# Reading a nanobody's interface with a bacterial putative methylase

The target, a putative methylase from bacteria: MLPDCEISAVEINKKATQILHSKGFKVYNQSILDFNVDYKRDFVFIKTVLIHINPEELQNVYQKLYDASSQYIMIAEYYNPTPVEVLYRGHSSKLFKRDFAGEMLDKFSNLKLVDYGFTYHRDNYYCNDDLNWFLLEKLDD

The starting binder, a 115-residue nanobody: QLQLVESGGGLVQAGGSMRLSCAASRNTRGMLMGWHRQAPGKQRELVAKIFFKYIYYADSVKGRFTISRDNTKNTVYLQMNSLKVEDTAVYYCAAYDFLNEREYWGQGTQVTVSS

Predicted starting complex, target first:
Amino acid sequence: MLPDCEISAVEINKKATQILHSKGFKVYNQSILDFNVDYKRDFVFIKTVLIHINPEELQNVYQKLYDASSQYIMIAEYYNPTPVEVLYRGHSSKLFKRDFAGEMLDKFSNLKLVDYGFTYHRDNYYCNDDLNWFLLEKLDD
Amino acid sequence: QLQLVESGGGLVQAGGSMRLSCAASRNTRGMLMGWHRQAPGKQRELVAKIFFKYIYYADSVKGRFTISRDNTKNTVYLQMNSLKVEDTAVYYCAAYDFLNEREYWGQGTQVTVSS
Repeated sequence: MLPDCEISAVEINKKATQILHSKGFKVYNQSILDFNVDYKRDFVFIKTVLIHINPEELQNVYQKLYDASSQYIMIAEYYNPTPVEVLYRGHSSKLFKRDFAGEMLDKFSNLKLVDYGFTYHRDNYYCNDDLNWFLLEKLDD
Repeated sequence: QLQLVESGGGLVQAGGSMRLSCAASRNTRGMLMGWHRQAPGKQRELVAKIFFKYIYYADSVKGRFTISRDNTKNTVYLQMNSLKVEDTAVYYCAAYDFLNEREYWGQGTQVTVSS
């Protein structure tokens, strides 16, 4: 099987789990498509995962992100205002850049954009990739 | 790298109040900020954490301590009221940056509560 889809999820428990004392992020060695939401977290974080997901599966993944969070969802991806496909590492994989946060906002009427930003690869603090991050908040039902 | 510098610690009588400050070397917007403490001979424990409107307190300090954050000053505060001798510890500021996937710690400030 191709091991190219790594899924990272940050688990924030309301009472018992301490982010700063835990082992940082939990890494699930499985596709997010196969991930079953077992309980809600206060904060769900996804970074450079959605760009690898076949767009046909995104609606299912959006639902999982929504169901997994009780309050916050942060999306940090390669952004584009419209869907585009980019070849990555020749023919080994493809990247799908789009407005992931906007599509989440369109899908779930009780989500609100709280904050967003850009990390620039030449910033000495952010020396990796150009990413756009979006923080979404679930309003009460 | 992100640097965190705690201040405001010192000696205080039981029942008293003290405010700790944590100055960050850059904007911490989008980071989970928190306070931990370590008493002599004990493991470091979470005291409080804050992320936007989400706030958590350990049961041992709930109702007595208040965490707050001023993003315009890149500073996180811990207001400690009704202090007890068992609150005596070194208090550490901590940040978790989800974008860098890294945690950052200050060097700590001593709080001593005398009976």

The target site combines hydrophobic strand residues, including Phe43, Phe45, Tyr72 and Trp133, with the helical pair Tyr125 and Tyr126 and several charged side chains. Numbering is sequential along each chain and follows no antibody scheme.

All structures and effects here are computed rather than measured, each effect by comparing how predicted interfaces score. Every design is built on and compared with the template, the best variant so far.

## 1. p.Arg29Met + p.Met31Trp

What follows when CDR1 receives p.Arg29Met + p.Met31Trp? Predicted binding is greatly reduced, and the template stays. Binder Arg29 lay against target Trp133, formed a salt bridge with Asp115 and hydrogen-bonded to the backbone of Tyr116. Methionine, uncharged and without a side-chain donor, only grazes Asp115. Binder Trp31 loses its predecessor's contact with target Tyr125, and the whole nanobody shifts. The damage cannot be divided between the two mutations.

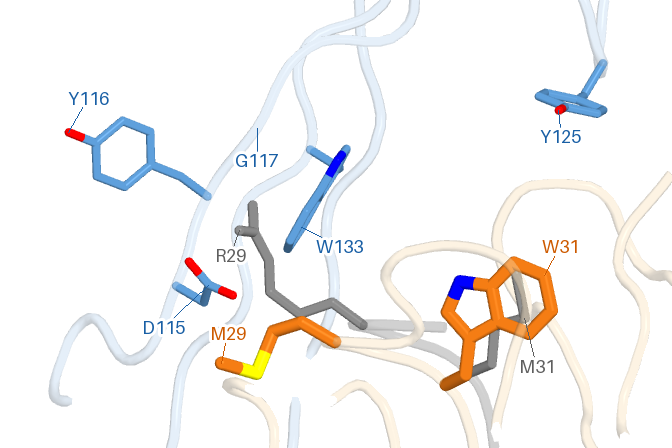
Mutations p.Arg29Met + p.Met31Trp, with old side chains gray, new ones orange, and target residues including Asp115, Tyr125 and Trp133 blue. Only one of the repeated predictions is pictured each time, with dashes for its possible hydrogen bonds; the text goes by what most predictions agree on, which may be fewer bonds.

## 2. p.Tyr54Ile

How does an aliphatic side chain fare in CDR2, with p.Tyr54Ile? It is predicted to bind better, and this design becomes the template. Binder Tyr54 hydrogen-bonded to target Asp42. Isoleucine gives up that bond but still touches Asp42 and also meets target Tyr72. The added nonpolar contact plausibly outweighs a hydrogen bond for which water competes.

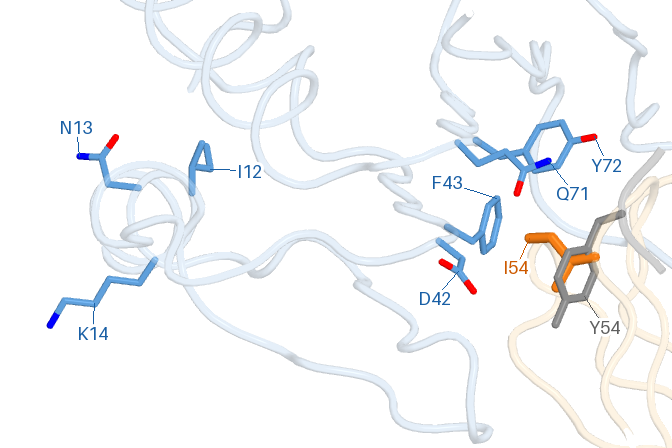
Mutation p.Tyr54Ile with target Asp42, Phe43 and Tyr72.

## 3. p.Leu32Asp

What does a negative charge do in CDR1, through p.Leu32Asp? The design is far inferior by the score and is set aside. Binder Leu32 rested on target Phe25, whereas aspartate finds no lasting partner. The nanobody moves, and its Arg26, Met31 and Asp97 lose interactions with target Tyr125. A carboxylate is costly to strip of water, which probably makes it a poor neighbor for this aromatic surface.

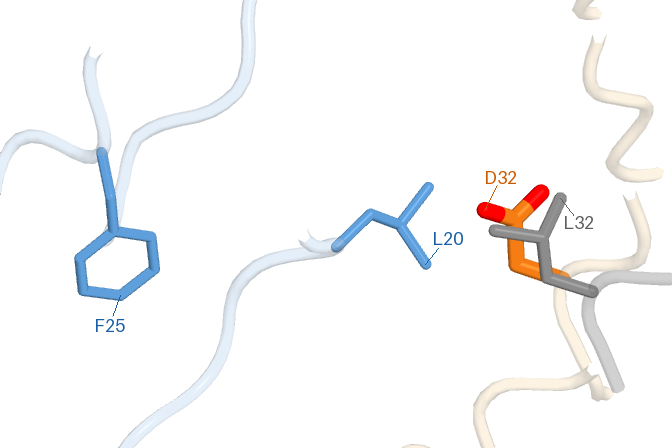
Mutation p.Leu32Asp with target Leu20 and Phe25.

## 4. p.Arg29Ser

And a small polar residue in CDR1, with p.Arg29Ser? It is predicted to weaken binding, so arginine stays. Serine hydrogen-bonds to target Asp115, but the salt bridge goes, as do the contacts with target Trp133 and the Tyr116 backbone. This single mutation suggests that arginine's combination of reach and charge matters.

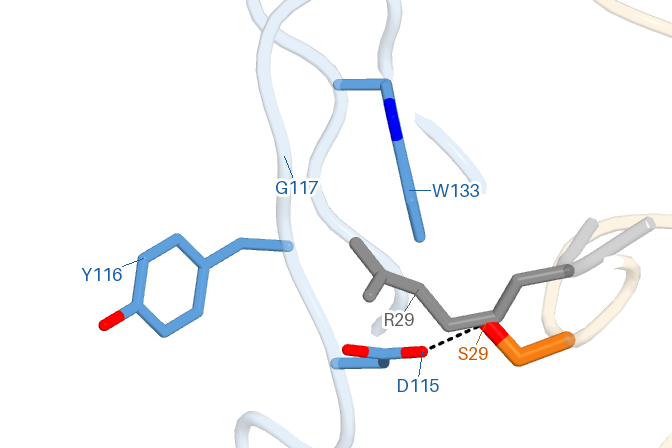
Mutation p.Arg29Ser with target Asp115, Tyr116 and Trp133.

## 5. p.Lys49Glu

What comes of reversing a CDR2 charge with p.Lys49Glu? The calculation disfavors it, and lysine is retained. Binder Lys49 only brushed target Lys23 and Gly24, while glutamate brushes target Ile19 in a shifted binding orientation. Such faint contacts do not explain the loss.

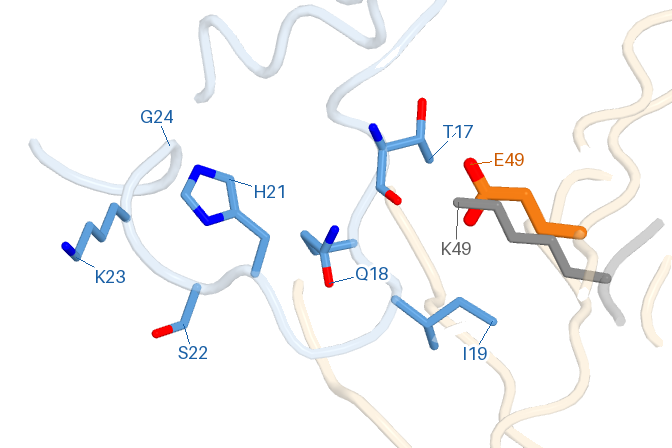
Mutation p.Lys49Glu with target Ile19, Lys23 and Gly24.

## 6. p.Gly30Asn

What if a CDR1 glycine acquires a side chain, through p.Gly30Asn? Predicted binding is improved, and Asn30 joins Ile54 in the template. Glycine scarcely reached target Met74 and Trp133, but asparagine settles against the Trp133 ring. Contacts also appear elsewhere, including binder Phe52 with target Val114 and binder Asp97 with target Tyr126. Filling space beside the tryptophan may help seat the loops.

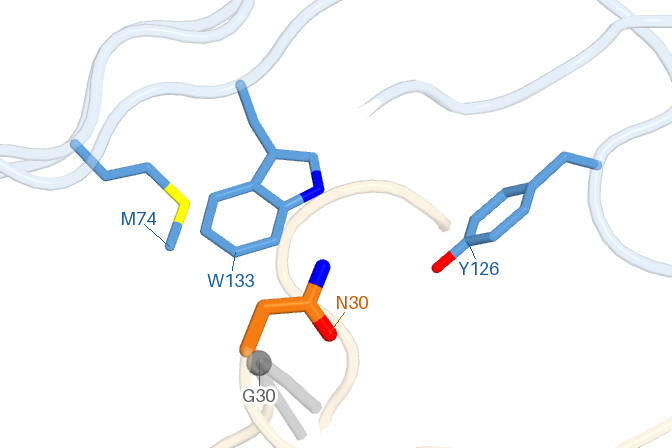
Mutation p.Gly30Asn with target Met74, Tyr126 and Trp133.

## 7. p.Arg26Ile + p.Lys53Val

How does the binder respond when p.Arg26Ile + p.Lys53Val removes positive charges from CDR1 and CDR2? It is predicted to bind worse, and neither mutation is kept. Binder Ile26 still touches target Tyr125 but cannot replace the salt bridge to Asp123. Binder Val53 stays against target Tyr72, losing both a backbone hydrogen bond there and the salt bridge to Glu137. Nonpolar contact seems insufficient, though either mutation could be responsible.

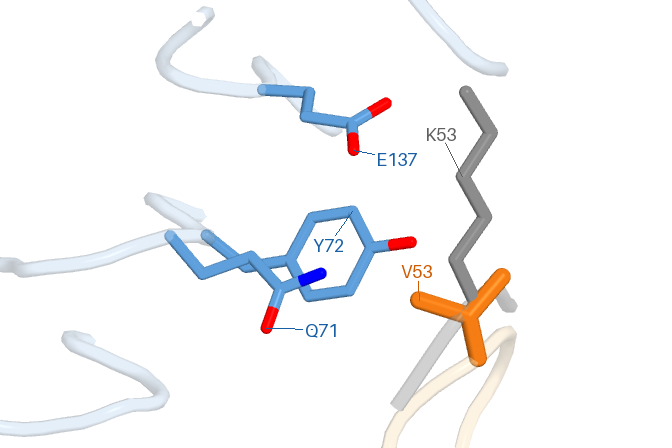
Mutation p.Lys53Val with target Gln71, Tyr72 and Glu137.

## 8. p.Tyr104Leu

What happens when p.Tyr104Leu takes a ring out of CDR3? Predicted binding is essentially unchanged, and the template stands. Binder Tyr104 leaned on target Tyr125 and hydrogen-bonded to it, while leucine hardly reaches it. A contact visible in a model may therefore contribute little.

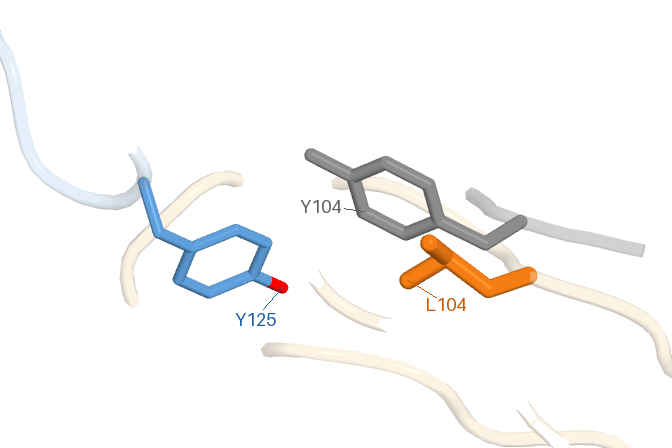
Mutation p.Tyr104Leu with target Tyr125.

## 9. p.Tyr104Trp

What about a larger ring at the same position, p.Tyr104Trp? It is about level by the score and is not adopted. Tryptophan preserves both the packing and a hydrogen bond with target Tyr125, so the extra aromatic surface appears to add nothing.

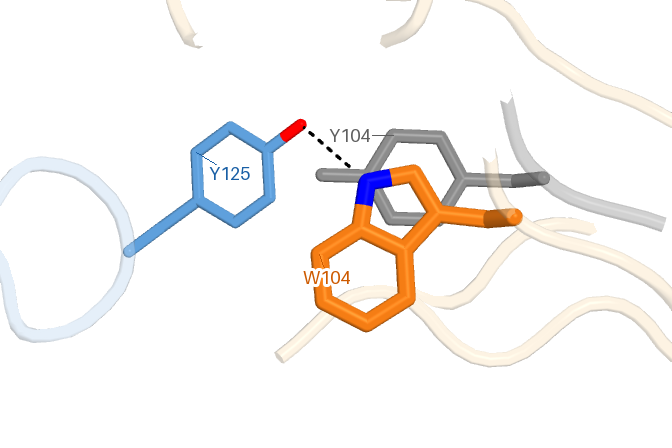
Mutation p.Tyr104Trp with target Tyr125.

## 10. p.Tyr104Ile

And a side chain branched near the backbone, p.Tyr104Ile? The calculation shows no real preference, so tyrosine remains. Like leucine, isoleucine loses the hydrogen bond and makes only glancing contact with target Tyr125. Together, these variants suggest a position tolerant of different bulky side chains.

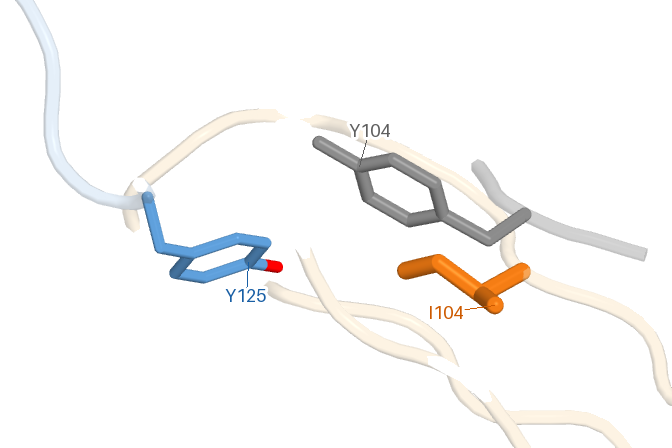
Mutation p.Tyr104Ile with target Tyr125.

## 11. p.Leu32Ile

How does an exchange of isomers in CDR1, p.Leu32Ile, turn out? It is inferior by the score, and leucine stays. In this template binder Leu32 touches both Ile7 and Phe25 of the target, but isoleucine keeps only Phe25. Aspartate suggested a need for hydrophobicity here, and isoleucine suggests that shape counts too.

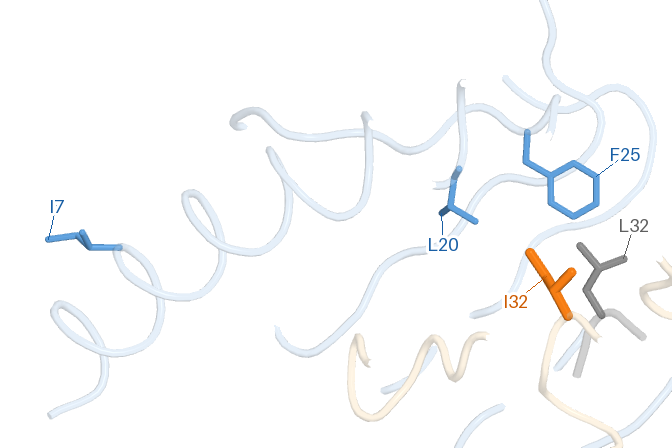
Mutation p.Leu32Ile with target Ile7, Leu20 and Phe25.

## 12. p.Met31Val + p.Phe52Tyr

What results from p.Met31Val + p.Phe52Tyr, which shortens a CDR1 side chain and adds a hydroxyl in CDR2? The pair is favored by the calculation, and both enter the template. Binder Tyr52 retains contact with target Tyr72, Asp115 and Leu135, loses Val114, and gains a hydrogen bond to Asp115. Binder Val31 largely withdraws from target Tyr125.

Elsewhere, binder Leu99 gains target Thr119, while binder Phe51 loses target Met74 and Leu135. The new bond to aspartate is an appealing explanation, but neither mutation is tested alone.

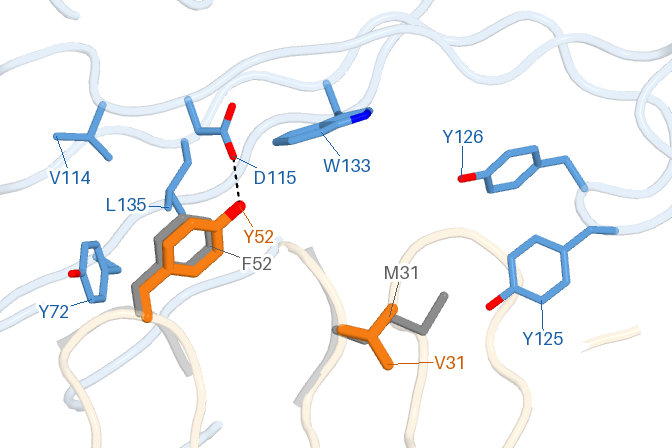
Mutations p.Met31Val + p.Phe52Tyr with target Tyr72, Asp115, Tyr125 and Leu135.

## 13. p.Glu101Gly

What is the effect of removing a CDR3 side chain with p.Glu101Gly? Predicted binding stays about the same, and the template is kept. Binder Glu101 formed a salt bridge with target Lys47, whereas glycine merely skims target Ile19. Perhaps that bridge only just repays the cost of drawing its charges out of water.

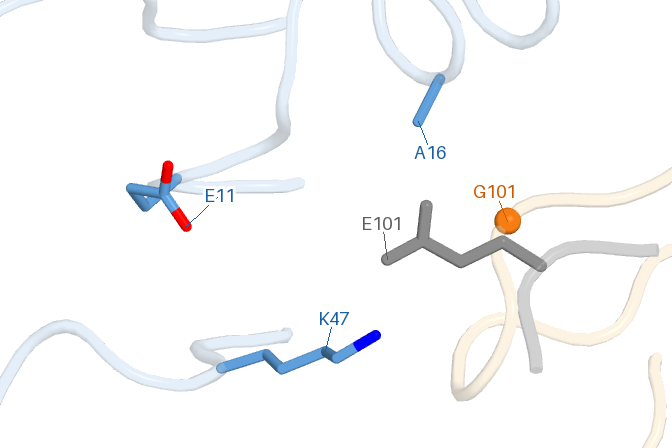
Mutation p.Glu101Gly with target Glu11, Ala16 and Lys47.

## 14. p.Arg29Tyr + p.Lys53Tyr

How do tyrosines serve in CDR1 and CDR2, with p.Arg29Tyr + p.Lys53Tyr? They are predicted to weaken binding and are dropped. Binder Tyr29 sustains none of arginine's contacts with target Asp115, Tyr116 and Trp133. Binder Tyr53 only grazes target Gln71 and Tyr72, without the backbone hydrogen bond or the bridge to Glu137. Neutral rings seem poor substitutes for flexible cations here, although their separate costs are unknown.

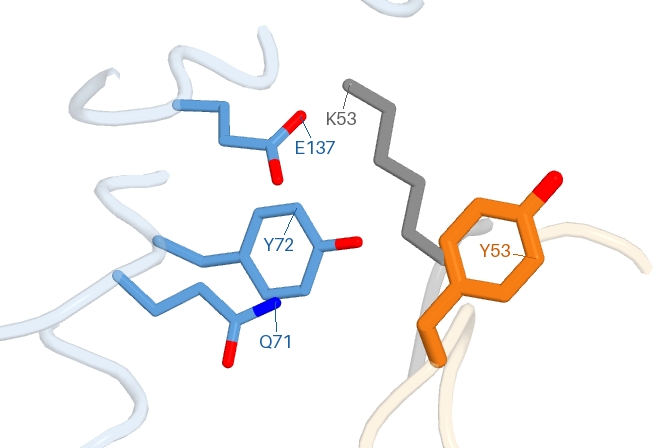
Mutation p.Lys53Tyr with target Gln71, Tyr72 and Glu137.

## 15. p.Ile54Val + p.Asp97Gly

What if p.Ile54Val + p.Asp97Gly trims side chains in CDR2 and CDR3? Predicted binding is reduced, so the template holds. Binder Val54 keeps target Asp42 and Tyr72 and adds Cys5. Binder Gly97 loses aspartate's hydrogen bond and packing with target Tyr125, and may loosen the loop. The contacts point toward position 97, but the pair cannot prove it.

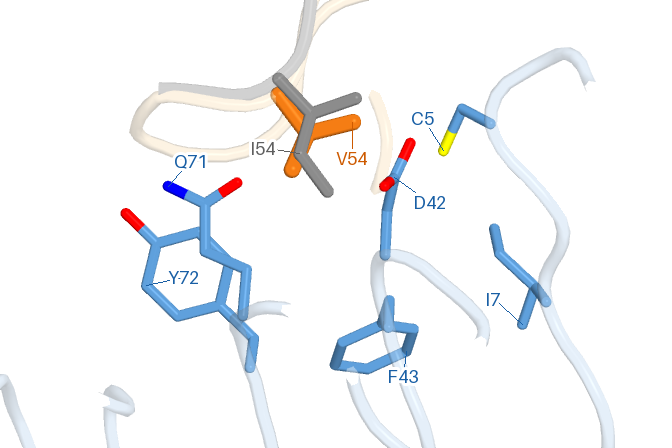
Mutation p.Ile54Val with target Cys5, Asp42 and Tyr72.

## 16. p.Arg26Ile + p.Asp97Ile

Where does p.Arg26Ile + p.Asp97Ile lead, with hydrocarbon replacing charge in CDR1 and CDR3? The calculation disfavors it, and neither mutation carries forward. Binder Ile26 again keeps target Tyr125 without the bridge to Asp123. Binder Ile97 meets target Tyr126 in place of Tyr125, from which binder Asn100 and Tyr104 also lose packing. Polar anchors may help organize this region.

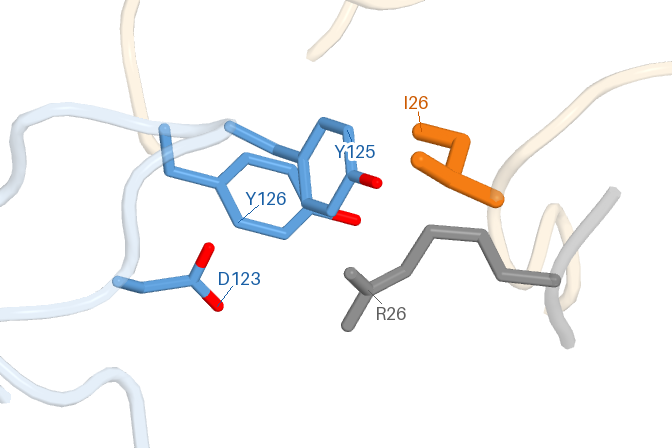
Mutation p.Arg26Ile with target Asp123, Tyr125 and Tyr126.

## 17. p.Arg26Met + p.Phe98Leu

How does p.Arg26Met + p.Phe98Leu, in the same two loops, compare? It is predicted to bind worse and is left behind. Binder Met26 touches target Tyr125 but lacks the bridge to Asp123. Binder Leu98 keeps target Phe43 and Phe45 while trading Ile7 for Phe25, and binder Asp97 lets go of target Tyr125. The missing charge, the missing ring or both could account for the result.

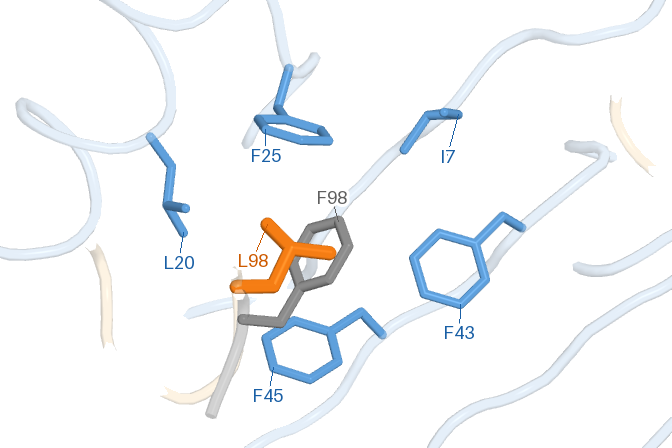
Mutation p.Phe98Leu with target Ile7, Phe25, Phe43 and Phe45.

## 18. p.Tyr56Ile

What does p.Tyr56Ile do in CDR2? Predicted binding is effectively unchanged, and tyrosine is kept. Binder Tyr56 had no consistent partner, while isoleucine rests against target Cys5. That added contact apparently offers too little to matter.

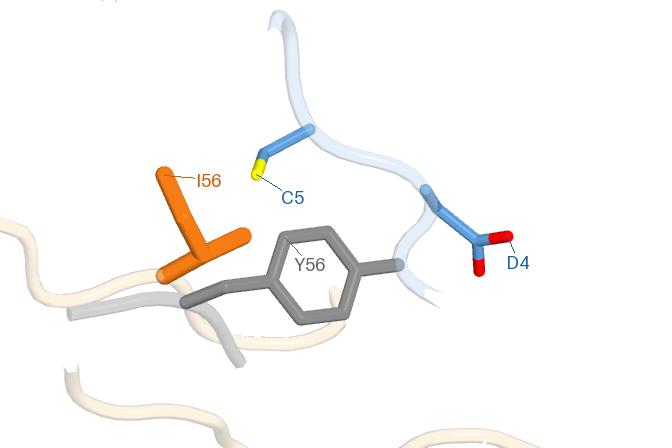
Mutation p.Tyr56Ile with target Asp4 and Cys5.

## What the target asks of a binder

The best overall is design 12, which carries p.Gly30Asn + p.Met31Val + p.Phe52Tyr + p.Tyr54Ile and is predicted to bind far better than the start.

Its sequence: QLQLVESGGGLVQAGGSMRLSCAASRNTRNVLMGWHRQAPGKQRELVAKIFYKIIYYADSVKGRFTISRDNTKNTVYLQMNSLKVEDTAVYYCAAYDFLNEREYWGQGTQVTVSS

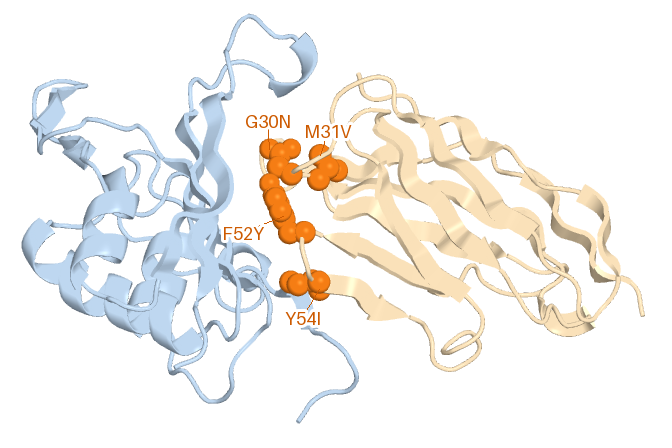
The final complex, with the target pale blue, the binder pale orange and side chains that differ from the start as orange spheres.

The predictions favor long, positive binder side chains facing the target's acids. The clearest case is Arg29, beside target Asp115 and Trp133. Binder Arg26 and Lys53, facing target Asp123 and Glu137, have support only from paired mutations.

They also favor a close fit: binder Leu32 against target Ile7, Asn30 against target Trp133, and Ile54 against target Asp42 and Tyr72. With less certainty, they support Tyr52 bonding to target Asp115 in the company of binder Val31, Asp97 bonding to target Tyr125, and aromatic Phe98 beside target Phe43 and Phe45.

Binder positions 56, 101 and 104 tolerate the replacements tried. The predictions argue against aspartate or isoleucine at 32, glutamate at 49, and designs that give up the charges at 26, 29, 53 or 97.